A nanobody against Hypoxic response protein 1

The surface this nanobody covered on Hypoxic response protein 1, from Nitrososphaerota, was built mostly from short helices and their adjoining loops. It combined a patch of exposed leucines with threonines and a largely acidic rim.

Target: MGGERIIKARDVMNPFVVTVRPDDTAWTALELMMSRGIGALVVVEGNRPVGIVTERDILRSLLKKRGPEDLLLTLVRDVMSKELITCTPDTPLVDVLTKMVERNIRRVPVISNGMLEGIITERNCIRALLDLISAHRVAV

Starting nanobody: EVQLVESGGGVVQPGGSLRLSCVASRITRPLLVMAWYRQTPGNQRDWLATITDKGKSRYADSVKGRFTVSRDNAKNTVYLQMNSLRPEDTALYYCRDDTRDYWGQGTLVTVSS

The predicted pose of the binder on its target:
């Protein structure tokens, strides 16, 4: 009871997270991003998150190297961000949004007991805000 | 669905050598990147080496200089030459098709002192 208006990470997260391993190739990561229509993957060892890799990370690597063979030998660990900014399932959505803005990130993994439970994207947040706005019927 | 079969494991004394083979069959697409891993009980699989279809390779620091990965594309076979073996190299060794996350069943290497 109570807290009905507090939207938490678990309420908006995508629990079906697409992941890669640190020793997967950047090529495989890019193919997975393209086939799934997503711009980032959480990097895991088992179910323990160890990083995040984005399309921009892979593109930056490609611009530094020559030819697609370089991506076949480039590992996810070579291009991923090891600084994971995360939240828990109970984190209020406003705090997740604050992290996104302040840290200039667009995705926040949701972690419980050291294990990956989900991911919150800018799109998840926009969807949640659209639903809230629609329910309150904004006149202007 | 690709099928990977490892072989060549066995018992060897410290300082010895083994050559592992991984034969791929049921191939429906090019095998662009193949890799070797090993696993000890209670631990995750450790990456050892990766090789591209053009023979370019990369190694984990723990095996660089002692292990060599190679491949014979005509035979759809990847090899791992293991030299100067140590007791800590005792493990179940797997090959992997990196592009589709397919694994073999593994071949056991035991280095006994």
């Amino acid at each position: 009871m109570g807290g009905e208006r507090i939207i938490k990470a678990r309420d908006v997260m995508n629990p079906f997270v697409v992941t890669v391993r640190p020793d997967d190739t950047a090529w495989t990561a890019l193919e997975l991003m393209m086939s799934r229509g997503i711009g980032a993957l959480v990097v895991v060892e088992g179910n323990r998150p160890v990083g995040i890799v984005t399309e921009r990370d892979i593109l930056r690597s490609l611009l530094k190297k020559r030819g697609p063979e370089d991506l076949l030998l480039t590992l996810v660990r070579d291009v991923m961000s090891k600084e994971l900014i995360t939240c828990t399932p109970d984190t209020p959505l406003v705090d997740v949004l604050t992290k996104m803005v302040e840290r200039n990130i667009r995705r926040v993994p949701v972690i419980s007991n050291g294990m990956l439970e989900g991911i919150i994207t800018e799109r998840n947040c926009i969807r949640a805000l659209l639903d809230l706005i629609s329910a309150h019927r904004v006149a202007v | 669905e690709v099928q990977l079969v490892e072989s060549g494991g066995g018992v060897v004394q410290p300082g010895g050598s083994l050559r592992l083979s991984c034969v791929a069959s049921r191939i429906t697409r090019p095998l662009l990147v193949m890799a070797w891993y090993r696993q000890t009980p209670g631990n995750q699989r450790d990456w050892l080496a990766t090789i591209t279809d053009k023979g370019k390779s990369r190694y984990a620091d723990s095996v660089k200089g002692r292990f060599t990965v190679s491949r014979d594309n005509a035979k759809n076979t990847v090899y791992l030459q293991m030299n100067s073996l140590r007791p800590e190299d005792t493990a179940l060794y797997y090959c992997r098709d990196d592009t589709r996350d397919y694994w073999g069943q593994g071949t056991l290497v035991t280095v006994s002192s």

All structures and binding outcomes here were computational predictions, and none was measured. Numbering is sequential along each chain rather than following an antibody scheme.

Initially, the binder's CDR2 lay across target Leu72, Leu73 and Leu75, while CDR3 faced target Asp23, Asp24 and Thr25. Each candidate was compared with the parent, the best design up to that point.

The first candidate carried L32M in CDR1 and K56E in CDR2. Binder Leu32 had grazed target Trp27 and Leu72, and Lys56 had rested against target Leu73. Relative to the parent, predicted binding deteriorated sharply. No reliable pose emerged. The new glutamate may have been repelled by target Glu69 and Asp70, though the methionine could also have contributed.

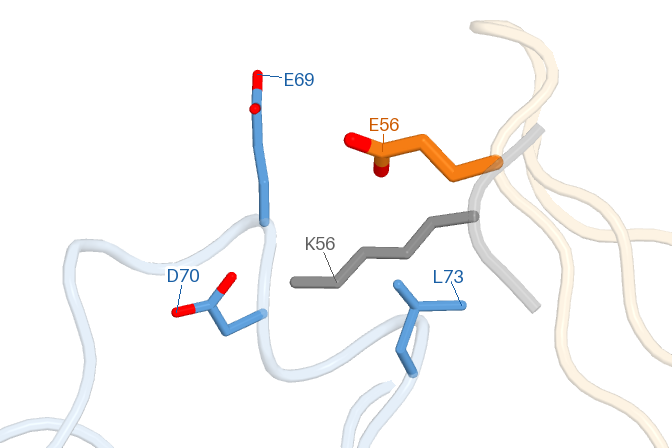
K56E near target Glu69, Asp70 and Leu73, with the old side chain gray, the new one orange and target residues blue. The close-ups each come from a single predicted structure, whose polar contacts are dashed; the text counts only contacts that most of the models share.

Next came T50I and S57A, at CDR2 residues that had only brushed target Leu73. The result was predicted to be a tighter binder, and it became the parent. Ile50 now packed against Leu73, while Ala57 stayed marginal. Trading a hydroxyl for hydrocarbon beside a leucine plausibly explained the gain, although neither edit was tested alone.

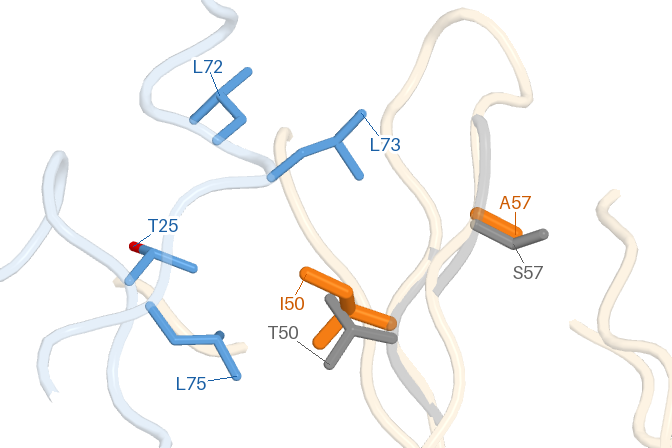
T50I and S57A with target Thr25, Leu72, Leu73 and Leu75.

A57R was paired with R96Y. Binder Ala57 had skimmed target Leu73, and Arg96 in CDR3 had formed a salt bridge with target Asp24, close to the like-charged target Arg21. The substitutions greatly reduced predicted affinity. The binder could not be placed with confidence, perhaps because tyrosine could not supply the charge that Asp24 had paired with.

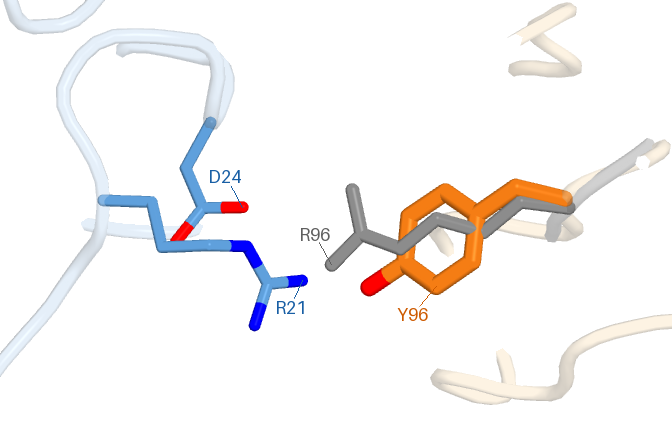
R96Y laid onto the parent's pose, near target Arg21 and Asp24.

T52I and T99I replaced binder threonines, the first seated against target Leu72 and Leu73, the second lightly touching target Trp27, Thr28 and Glu31. With these edits, the target was expected to find the binder a much looser partner. The pose became uncertain. Isoleucine might seem suited to the leucines, but there may have been little spare room at position 52.

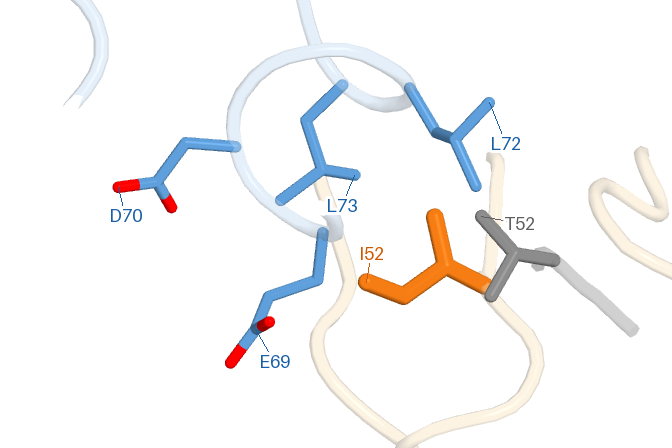
T52I beside target Glu69, Asp70, Leu72 and Leu73.

Another candidate combined I50F with R96L. Binder Ile50 had leaned on target Leu73, and Arg96 had paired with target Asp24. Together the edits lowered predicted affinity steeply, leaving no dependable pose. Leucine could not keep the salt bridge, and the phenyl ring may also have crowded the leucine patch.

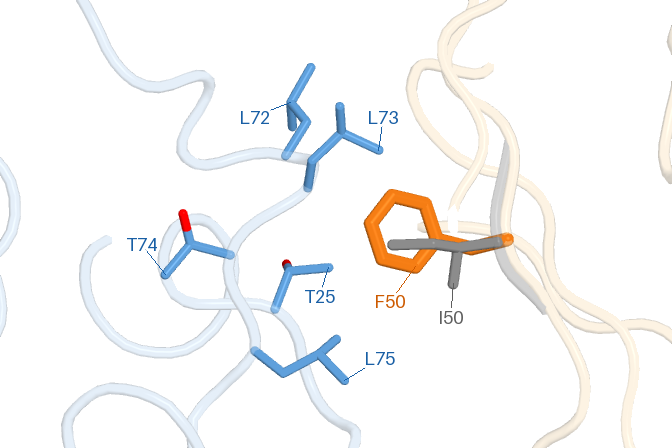
I50F laid onto the parent's pose, with target Thr25 and Leu72 through Leu75.

L31P changed a CDR1 residue with no consistent target contact, while I50T altered the isoleucine lying against target Leu73. Computed binding fell far below the parent's. Thr50 only grazed target Leu73 and Leu75, although binder Arg58 gained contact with Leu73. The weaker packing fitted a preference for isoleucine, but Pro31, still making no steady contact, may also have distorted its loop.

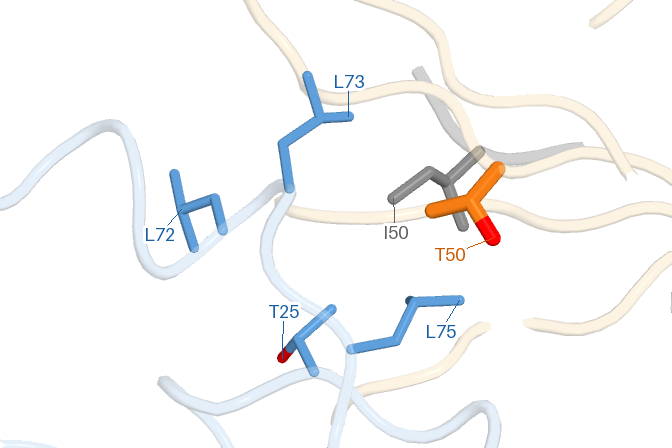
I50T with target Thr25, Leu72, Leu73 and Leu75.

T52H and R58K both fell in CDR2. Binder Thr52 had touched target Leu72 and Leu73. Arg58 had hydrogen-bonded to the backbone of Leu73, lain against target Leu75 and formed a salt bridge with target Asp78. This candidate was modelled as a far looser binder, and its placement was unresolved. Lysine kept the charge but probably could not span backbone and carboxylate as a guanidinium group can; histidine may also have been too bulky.

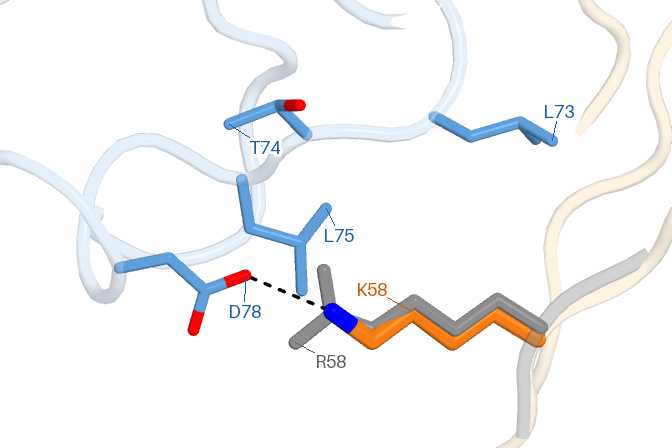
R58K near target Leu73, Thr74, Leu75 and Asp78.

K56R came with D98T. Binder Lys56 had rested on target Leu73, while Asp98 in CDR3 had contacted target Thr25 and hydrogen-bonded to it and Thr28, close to the like-charged target Asp24. The substitutions enhanced predicted affinity, and both were carried forward in the new parent. Arg56 kept the leucine contact and added a salt bridge to target Asp70. Thr98 merely brushed the threonines, and a salt bridge from binder Asp101 to target Arg21 disappeared. The new ion pair and relief of repulsion at Asp24 apparently outweighed those losses.

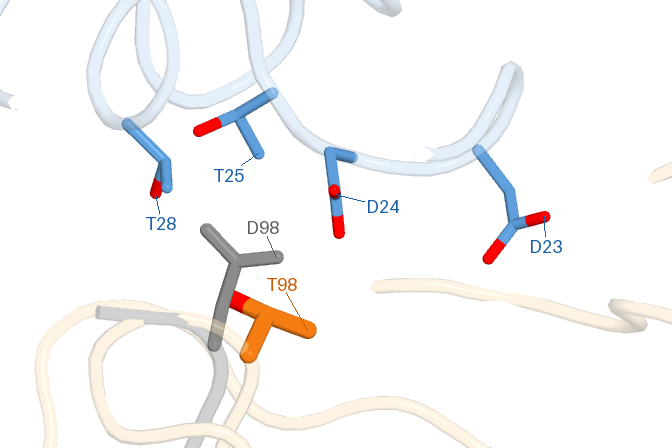
D98T with target Asp23, Asp24, Thr25 and Thr28.

I50W and T52F put aromatic rings where binder Ile50 had met target Leu73 and Thr52 had met target Leu72. The prediction was a much looser partner for the target, with no credible pose. Both rings were hydrophobic, so their size or shape was the likelier problem.

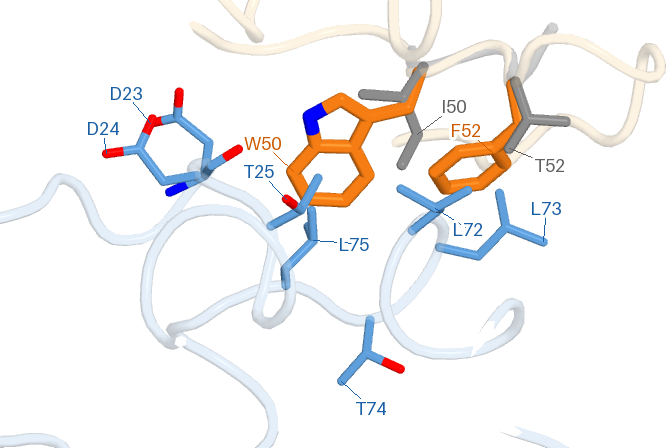
I50W and T52F laid onto the parent's pose, with target Asp23 through Thr25 and Leu72 through Leu75.

R56K and R58V exchanged the CDR2 arginines. Binder Arg56 had engaged target Asp70 and Leu73; Arg58 had held Leu73 by both backbone and side chain, along with Leu75 and Asp78. These edits cut predicted affinity heavily, and no convincing complex formed. Lysine at 56 had supported a pose before, which cast more suspicion on the short, uncharged valine.

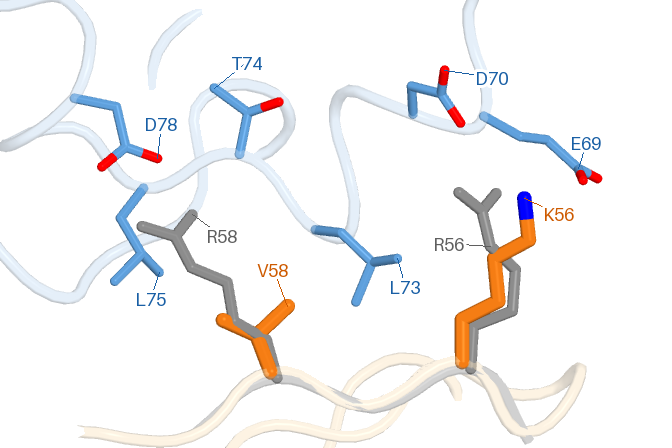
R58V and R56K laid onto the parent's pose, near target Glu69, Asp70, Leu73, Leu75 and Asp78.

The next pair was K54E and R58L. Binder Lys54 in CDR2 had formed a salt bridge with target Glu69, and Arg58 had linked the target leucines to Asp78. Predicted binding deteriorated severely against the parent. With no trustworthy pose, the likely reading was that Glu54 faced a like charge, while Leu58 offered none of arginine's polar bonds.

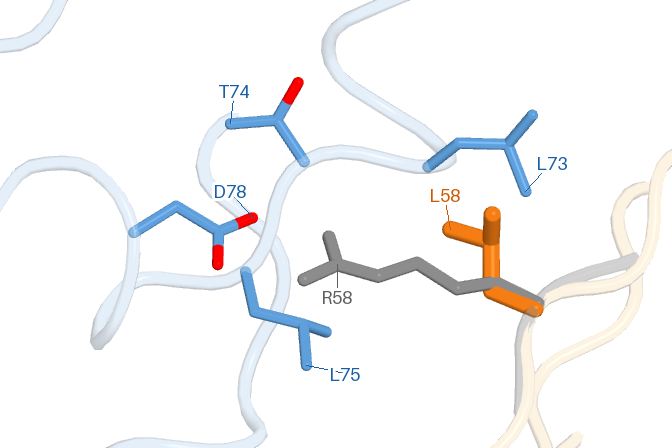
R58L laid onto the parent's pose, near target Leu73, Thr74, Leu75 and Asp78.

I50V shortened the binder side chain against target Leu73, and R58I replaced the arginine bonded to that residue's backbone and to target Asp78. The resulting binder was predicted to be much looser, and its position remained undefined. Hydrophobic contact alone again seemed insufficient at 58, though valine may also have thinned the packing at 50.

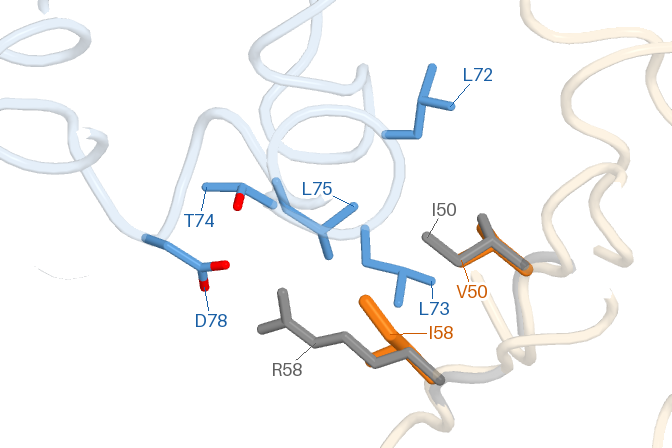
R58I and I50V laid onto the parent's pose, with target Leu72 through Leu75 and Asp78.

L32I and T98D changed peripheral residues: binder Leu32 had skimmed target Trp27, and Thr98 had skimmed target Thr25 and Thr28. The substitutions reduced computed affinity. Yet Ile32 gained packing against target Leu72, and Asp98 recovered its hydrogen bonds to the threonines. It also returned a negative charge beside target Asp24, which may have cost more than those contacts were worth.

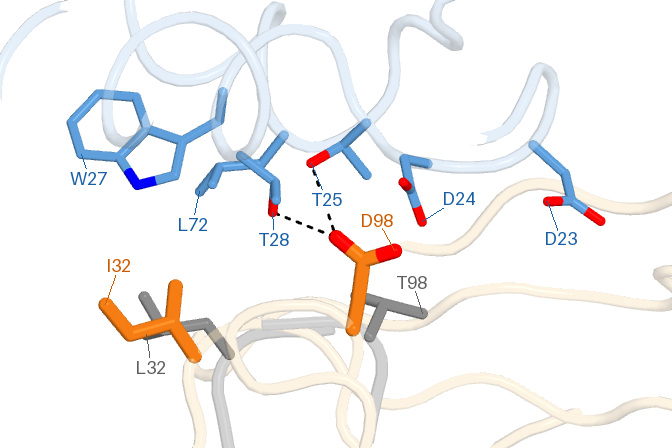
T98D and L32I with target Asp23, Asp24, Thr25, Trp27, Thr28 and Leu72.

R58V was then combined with T99S. Binder Arg58 had gripped target Leu73, Leu75 and Asp78, whereas Thr99 had made only glancing contact with target Thr28 and Glu31. The target was predicted to find this a far looser partner. No pose stood out, and losing the arginine seemed a likelier cause than trimming a peripheral methyl group.

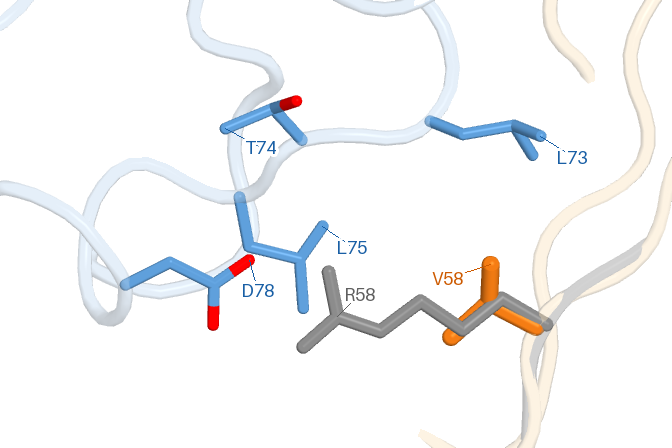
R58V laid onto the parent's pose, near target Leu73, Thr74, Leu75 and Asp78.

R58K was joined by T98G, exchanging the binder arginine that bridged target Leu73 and Asp78 and the threonine that grazed target Thr25 and Thr28. The pair lowered expected affinity drastically, without a settled pose. This again suggested that positive charge was not enough at 58, although glycine may have loosened CDR3.

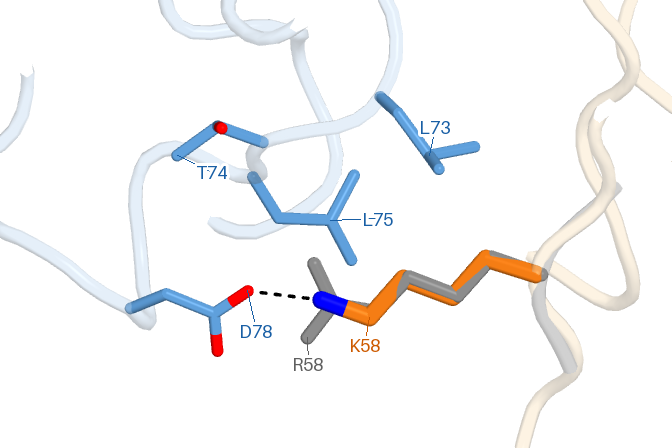
R58K beside target Leu73, Thr74, Leu75 and Asp78.

K54N and R56M neutralized the binder residues paired with target Glu69 and Asp70, respectively. Relative to the parent, modelled binding worsened greatly. Met56 preserved the arginine's contact with target Leu73, but Asn54 found no steady partner, and binder Val33 lost its packing against target Thr25. The missing salt bridges were the probable cause.

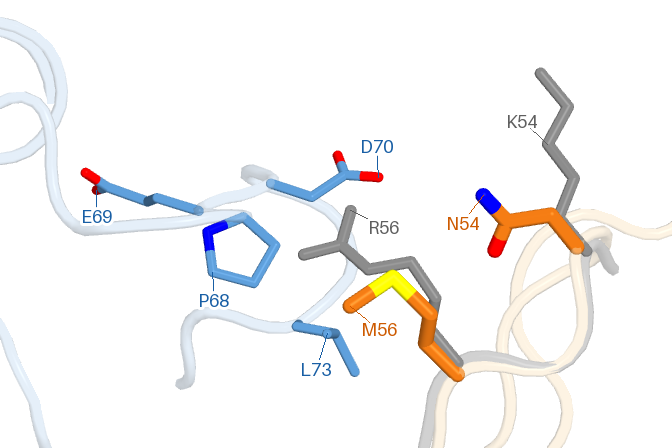
R56M and K54N with target Pro68, Glu69, Asp70 and Leu73.

R56N was tried with T98S. Binder Arg56 had contacted target Asp70 and Leu73, and Thr98 had brushed target Thr25 and Thr28. This was predicted to be a looser binder than the parent. Asn56 still lay against Leu73 and hydrogen-bonded to target Glu69, while Ser98 made a backbone hydrogen bond with Thr28. These neutral bonds apparently fell short of replacing the salt bridge.

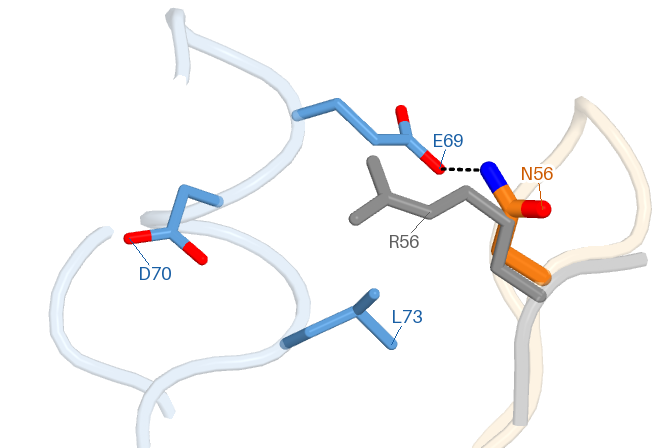
R56N near target Glu69, Asp70 and Leu73.

The best design overall carried T50I, S57A, K56R and D98T. Its predicted binding was far better than the starting nanobody's, although its modelled interface was only moderately confident.

Final nanobody: EVQLVESGGGVVQPGGSLRLSCVASRITRPLLVMAWYRQTPGNQRDWLAIITDKGRARYADSVKGRFTVSRDNAKNTVYLQMNSLRPEDTALYYCRDTTRDYWGQGTLVTVSS

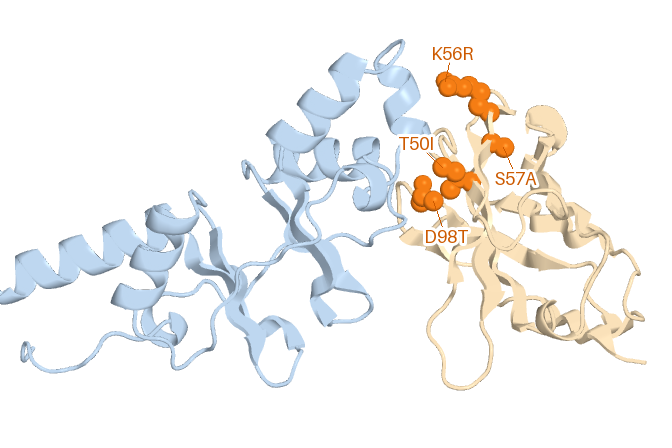
The final complex, with the target pale blue, the binder pale orange and side chains that differ from the start as orange spheres.

Because edits came in pairs, the lessons for individual positions remain inferences. Over target Leu72 and Leu73, the predictions favored modest binder side chains, isoleucine at 50 and threonine at 52. Binder Val33 and framework Tyr37 and Trp47, never edited, completed the footprint around target Asp23, Thr25, Leu72 and Leu75.

Around the acidic rim, the predictions favored positive binder residues: Lys54 for target Glu69, Arg56 for Asp70, Arg58 for Asp78 and the Leu73 backbone, and Arg96 for Asp23 and Asp24. Every candidate that replaced Arg58, even with lysine, was predicted to bind far worse. At binder position 98, neutral threonine was preferred. The modelled outcomes argued against bulky rings at 50 or 52, against removing those positive charges, and against placing a carboxylate at 54, 56 or 98, beside the target's own.